# Minibinder substitutions against a ubiquinol-cytochrome c chaperone

The target was a ubiquinol-cytochrome c chaperone, or possibly one domain of it.

Target sequence: MIFGLFRRRDPNADMVDRLYAAVAGHSREPAFYHEGRAPDTVEGRFDLLVIHAFLTLRRLKALPAPGPDLAQDLVDAIFKHLDHALRELGVGDVVVPKRMKTMASAFFGRAKAYEDALNGAEPLEDAILRNVYAGAADLQSEAAQMARYVRDSADAFDRVGFDDIAAARLPFPAPDPYFGGRP

Its site was mostly helical, with hydrophobic residues such as Leu57, Val75, Phe79 and Phe108 alongside charged ones such as Lys61, Asp69, Asp76 and Glu115. The binder was a 90-residue miniprotein.

Starting design: MESNYSEEQQEAFREFARKKLKEFEEILEEAKKNGELTDDVLLQGLMRMFIQAIYLNKEDAEKFNQKAYNLLSKYFPDRKEEIKEQLGVN

Predicted structure:
Amino acid sequence: MIFGLFRRRDPNADMVDRLYAAVAGHSREPAFYHEGRAPDTVEGRFDLLVIHAFLTLRRLKALPAPGPDLAQDLVDAIFKHLDHALRELGVGDVVVPKRMKTMASAFFGRAKAYEDALNGAEPLEDAILRNVYAGAADLQSEAAQMARYVRDSADAFDRVGFDDIAAARLPFPAPDPYFGGRP
Amino acid sequence: MESNYSEEQQEAFREFARKKLKEFEEILEEAKKNGELTDDVLLQGLMRMFIQAIYLNKEDAEKFNQKAYNLLSKYFPDRKEEIKEQLGVN
């Protein structure tokens, strides 16, 4: 019910749903959870969704209008789907708003950390190790591999415009080559 | 902290953030008139403000978060400490 109180732009509803599905689909690629060793749990899937959403939102915000408006719509769609997922798991209606506040804080805190890391505040692999891999020291190689994937994804997004993203043509590279190798 | 964004992009971020604050104040005023200043409205407001701050430089984000705090606190005066904590303002 959270997002039923805010007006949605009717012309964009199908487009935004397809964009969300593409972002979520890329975040579920098996390589992240197999050789990439992200936990294949509700929490780990959320962490990968945050990374892919962050990259998409970052590009949209950097584009001229209406890119930033689509970013806002994508955020609304992400949290609509998270709310729905909690309810499907049997979380009671009274509890959902509290859980949603916690998820929003986690989502935007992680996104801020990734933005700051891309701007040089810390190594990106350190933010990823902390956020995706719970700071586990034996997963430093996987965090570094994920960081390369994230940087290459950000670079690929620099070459796409609004029409590509609105059509759900997201330039995420195939993740398989990034994981599983020893340095 | 330096930004990877041009001065023109940074100005665009500031202008878009101002626009969204104004738009959301209109939503809050309508909700107030209808007696619908609910937890869901506060959550939606926080999420809409969070996305604006991520891409602002440090100084712009601090100014924006203070304005967002002032706005949300005006409509949710009994929730000021929660809003302050969520937006990271003093």

All structures, and all judgments of whether a substitution helped, hurt or left binding unchanged, came from computation rather than measurement. Each variant was made from the best design so far and compared with it.

## Gln52→Leu

Gln52→Leu, in binder helix 2, was predicted to be deleterious. Glutamine had hydrogen-bonded to the target's Lys61 and Gln72, which a leucine side chain cannot do. That loss may explain the result, but the variant could not be placed reliably on the target.

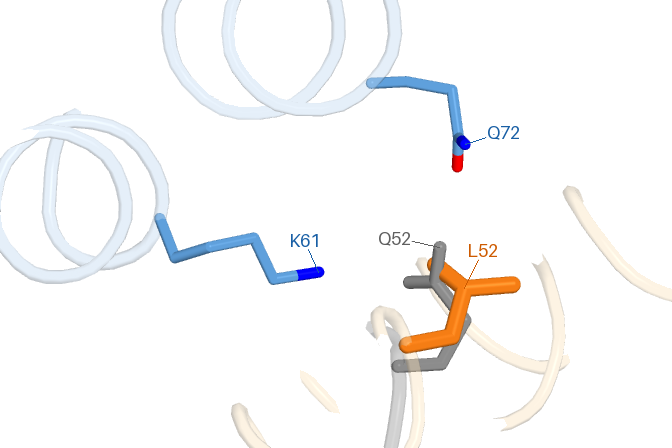
Gln52→Leu overlaid on the earlier design's pose, with the old side chain gray, the new one orange, and target Lys61 and Gln72 blue. In every panel, a dashed line is a polar contact in that particular model; the text goes by what most predictions agree on, which may be fewer bonds.

## Phe16→Glu/Gln44→Asp

Together, Phe16→Glu/Gln44→Asp were expected to hurt. Binder Phe16, in helix 1, had rested against target Pro68 and Asp69, and Gln44, in helix 2, against target Phe6. Carboxylates plausibly suited these nonpolar or acidic neighbors poorly, although the variant's placement was uncertain and neither substitution was tested alone.

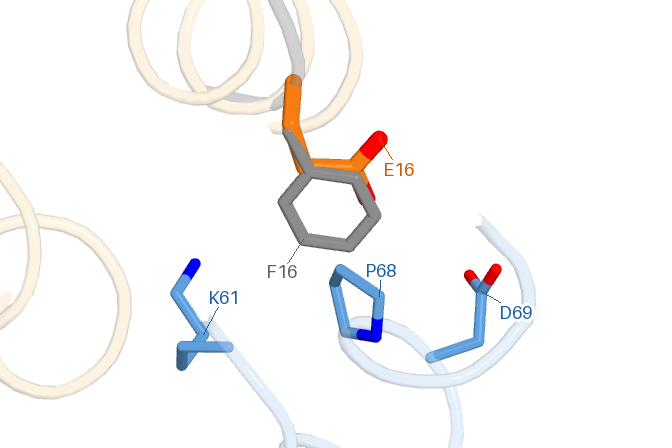
Phe16→Glu overlaid on the earlier design's pose, near target Lys61, Pro68 and Asp69.

## Ile51→Phe

Ile51→Phe, in helix 2, was predicted to be strongly beneficial and was carried forward. Isoleucine had touched target Val75 and Phe108; phenylalanine kept both and also reached Leu57, Ala71 and Gln72. The larger ring probably filled this mostly hydrophobic patch better, outweighing a lost hydrogen bond from binder Tyr55 to the backbone of target Arg58.

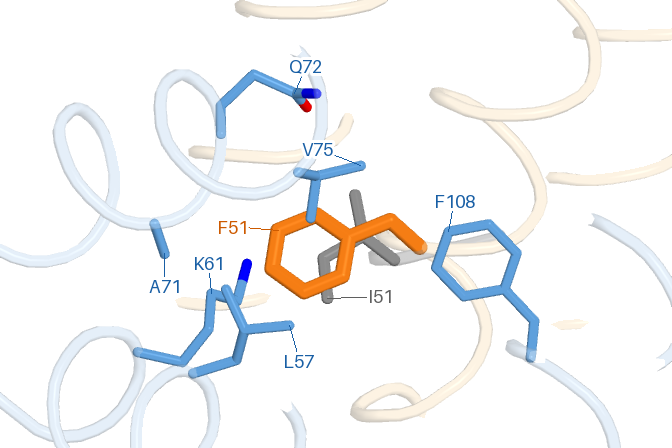
Ile51→Phe among target Leu57, Lys61, Ala71, Gln72, Val75 and Phe108.

## Asp40→Ser

The prediction for Asp40→Ser, in helix 2, was neutral, and aspartate stayed. It had lain against target Met1, whereas serine found no lasting partner. Contact with the tip of the target chain apparently mattered little.

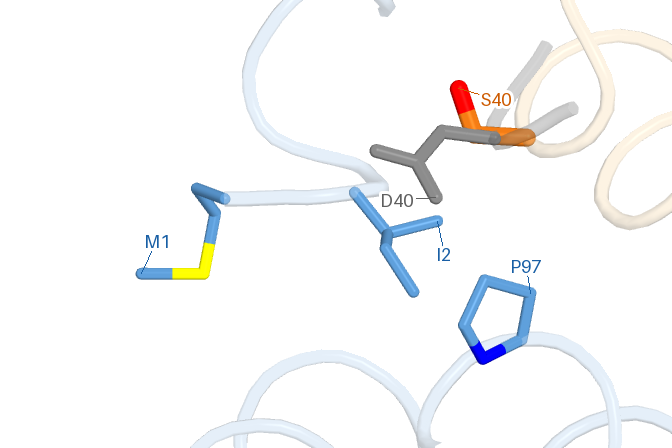
Asp40→Ser with target Met1, Ile2 and Pro97.

## Tyr5→Arg

In the binder's N-terminal loop, Tyr5→Arg was expected to hurt. Tyrosine had packed against target Glu115 and hydrogen-bonded to it. Arginine kept the packing and formed a salt bridge, while binder Ile27 gained contact with target Phe6. The new charge pair seemingly could not replace a rigid ring bearing a hydroxyl.

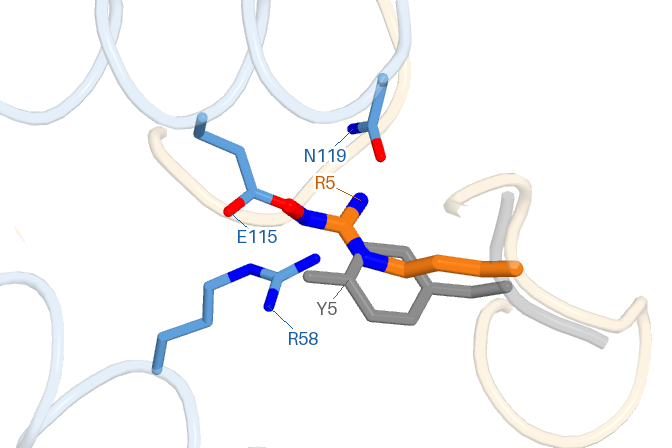
Tyr5→Arg beside target Arg58, Glu115 and Asn119.

## Phe50→Arg

Phe50→Arg, in helix 2, was expected to help, and this variant became the best design so far. Phenylalanine had contacted target Ala104 and Phe108. Arginine still lay against Phe108 and added a hydrogen bond to target Ser105, suggesting that the position suited a side chain with a nonpolar stem and a polar tip.

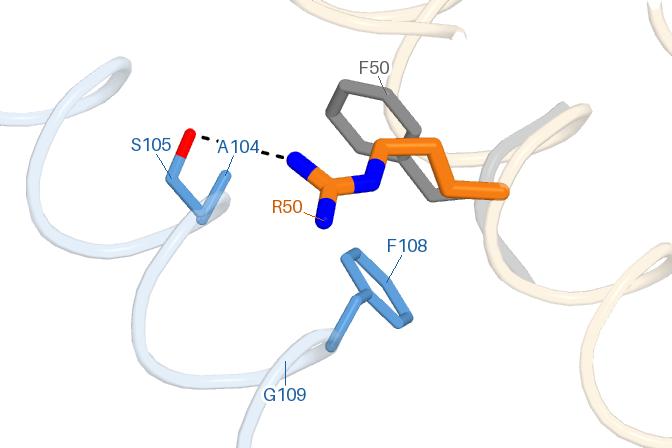
Phe50→Arg with target Ala104, Ser105, Phe108 and Gly109.

## Tyr5→Leu/Arg50→Gln

Tyr5→Leu/Arg50→Gln was predicted to be strongly deleterious. Leucine lost tyrosine's hydrogen bond and packing with target Glu115, while glutamine kept contact with target Phe108 but not the bond to Ser105. Binder Ile54 also exchanged target Glu115 for Phe108. This variant alone could not show which substitution cost more.

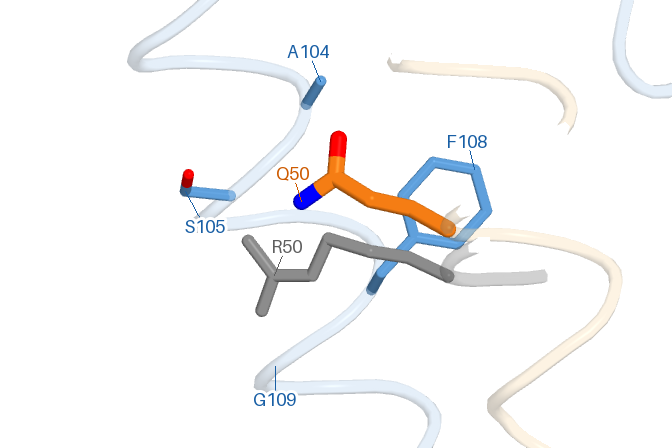
Arg50→Gln from the paired variant, with target Ala104, Ser105, Phe108 and Gly109.

## Lys20→Met/Met47→Phe

A benefit was predicted for Lys20→Met/Met47→Phe, and both were kept. In helix 1, Met20 gave up lysine's salt bridge to target Asp69 and only grazed Gln72. In helix 2, Phe47 retained methionine's contacts with target Phe79 and Phe108 and added Met100 and Ala104. Binder Asp39 and Leu43 also reached target Pro97, although binder Phe51 and Gln52 lost touch with target Gln72. Broader hydrophobic packing may explain the gain, but the credit belonged to the pair.

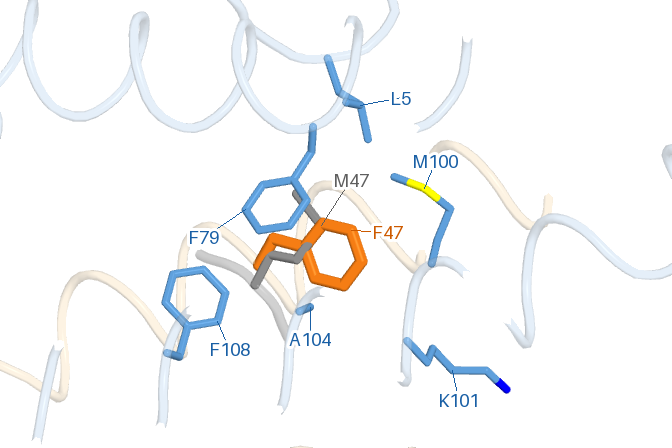
Met47→Phe among target Leu5, Phe79, Met100, Lys101, Ala104 and Phe108.

## Arg48→Lys

Arg48→Lys, in helix 2, was predicted to be deleterious. Both side chains leaned on target Gln72 and formed a salt bridge with Asp76. Elsewhere, binder Phe51 and Gln52 regained contact with Gln72 as binder Phe16 lost it. These contacts did not explain the decline.

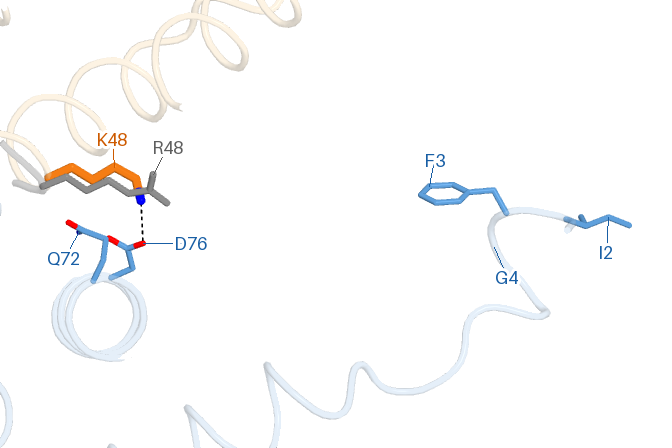
Arg48→Lys near target Phe3, Gln72 and Asp76.

## Ile54→Leu

Ile54→Leu, in helix 2, was expected to make little difference and was not kept. Packing moved from target Phe108 and Glu115 to Ala111 and Lys112, and binder Tyr55 lost contact with Glu115. One set of aliphatic contacts appeared about as good as the other.

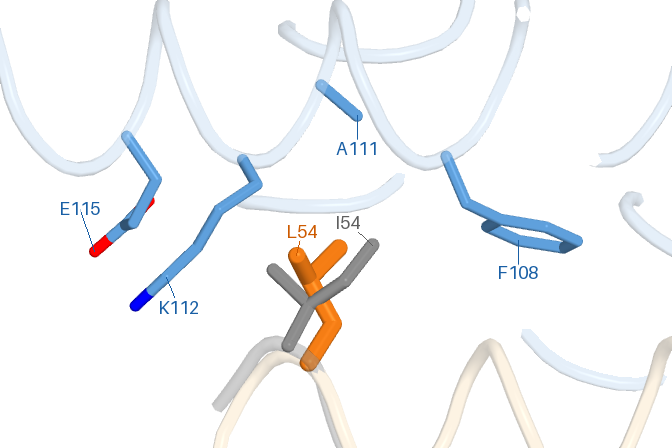
Ile54→Leu with target Phe108, Ala111, Lys112 and Glu115.

## Phe13→Asp

In helix 1, Phe13→Asp was expected to hurt greatly. The ring had rested against target Lys61, and aspartate formed a salt bridge with it instead. Binder Tyr5 and Ile54 meanwhile lost their contacts with target Glu115. The ring may have both covered the lysine's hydrocarbon stem and steadied the surrounding interface.

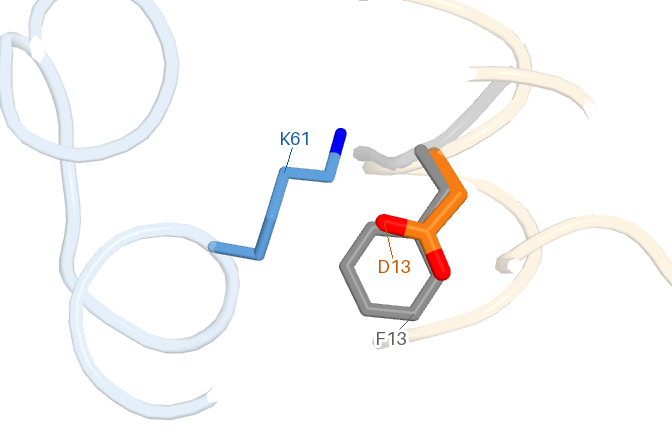
Phe13→Asp beside target Lys61.

## Asp40→Gly

Asp40→Gly was predicted to be neutral and was not adopted. Aspartate had no stable target contact in the best design so far, while glycine made a backbone-to-backbone hydrogen bond with target Ile2. As with serine, the position seemed to contribute little.

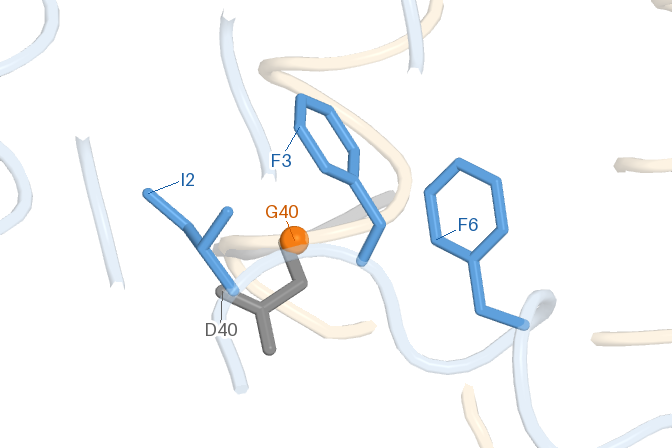
Asp40→Gly near target Ile2, Phe3 and Phe6.

## Asn4→His/Gln52→Arg

The prediction for Asn4→His/Gln52→Arg was strongly deleterious. Binder Asn4, in the N-terminal loop, had hydrogen-bonded to target Asn119 and the backbone of Leu118, and binder Gln52 to target Lys61. Histidine may have fitted poorly, or arginine may have repelled the lysine. No dependable arrangement of the complex emerged, and the effects could not be separated.

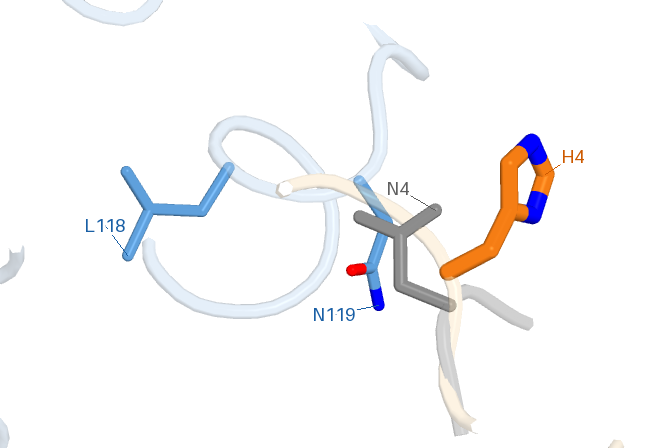
Asn4→His with target Leu118 and Asn119.

## Phe13→Ala

Phe13→Ala was expected to hurt severely. Alanine lost the ring's contact with target Lys61, and packing also disappeared between binder Asn4 and target Asn119 and between binder Tyr55 and target Glu115. Since alanine and aspartate both fared badly, the missing ring was a likelier cause than aspartate's charge.

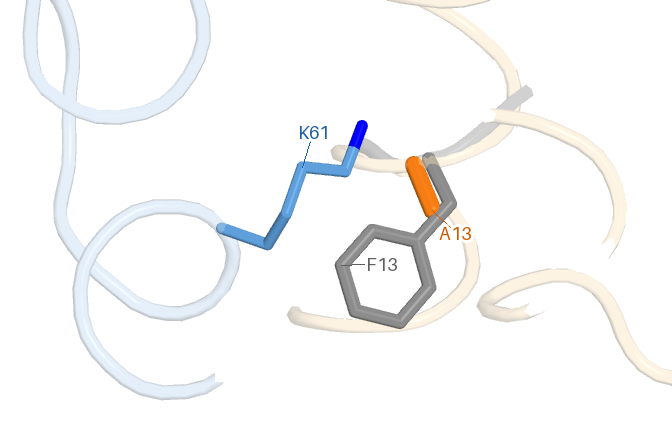
Phe13→Ala beside target Lys61.

## Arg50→Gln

On its own, Arg50→Gln was predicted to be neutral, and arginine stayed. Glutamine remained against target Phe108 but lost the bond to Ser105. Binder Gln86 perhaps compensated, gaining hydrogen bonds to target Ser105 and the backbone of Lys101. Position 50 therefore seemed not to need a charge, and the earlier decline with Tyr5→Leu/Arg50→Gln probably came mainly from losing tyrosine, although the surrounding design had since changed.

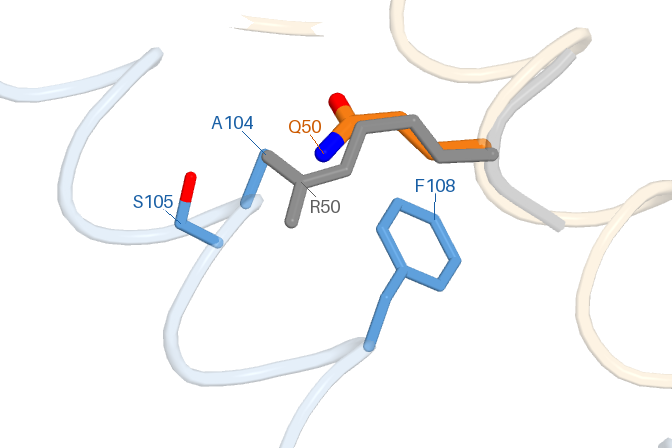
Arg50→Gln with target Ala104, Ser105 and Phe108.

## What the predictions favored

The best design overall carried Lys20→Met/Met47→Phe/Phe50→Arg/Ile51→Phe and was predicted to bind far better than the starting design.

Final design: MESNYSEEQQEAFREFARKMLKEFEEILEEAKKNGELTDDVLLQGLFRMRFQAIYLNKEDAEKFNQKAYNLLSKYFPDRKEEIKEQLGVN

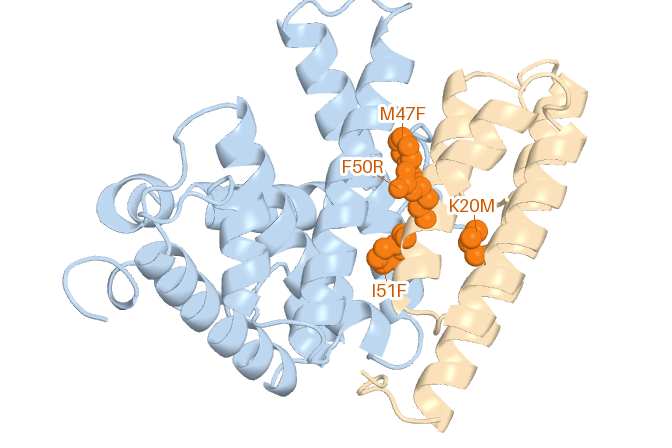
The final complex, with the target pale blue, the binder pale orange, and side chains that differ from the start as orange spheres.

The predictions favored aromatic side chains where binder helix 2 met the hydrophobic surface around target Val75, Phe79 and Phe108. Binder Phe51 had the clearest support, while Phe47 was tested only together with Met20. At position 50, a long side chain with a polar tip, arginine or glutamine, was preferred.

Around this core, the predictions favored keeping the ring of binder Phe13 against target Lys61, binder Tyr5 against target Glu115, and binder Arg48 opposite target Asp76, along with the hydrogen-bonding amide of binder Gln52. Evidence for the binder's Asn4 and Phe16 came only from paired substitutions. Position 40 tolerated serine or glycine, and position 54 tolerated leucine.

The changes to avoid were removing the rings at positions 5 and 13, placing leucine at 52, and exchanging arginine for lysine at 48. Where a ring was traded for a salt bridge to the same target residue, predicted binding suffered.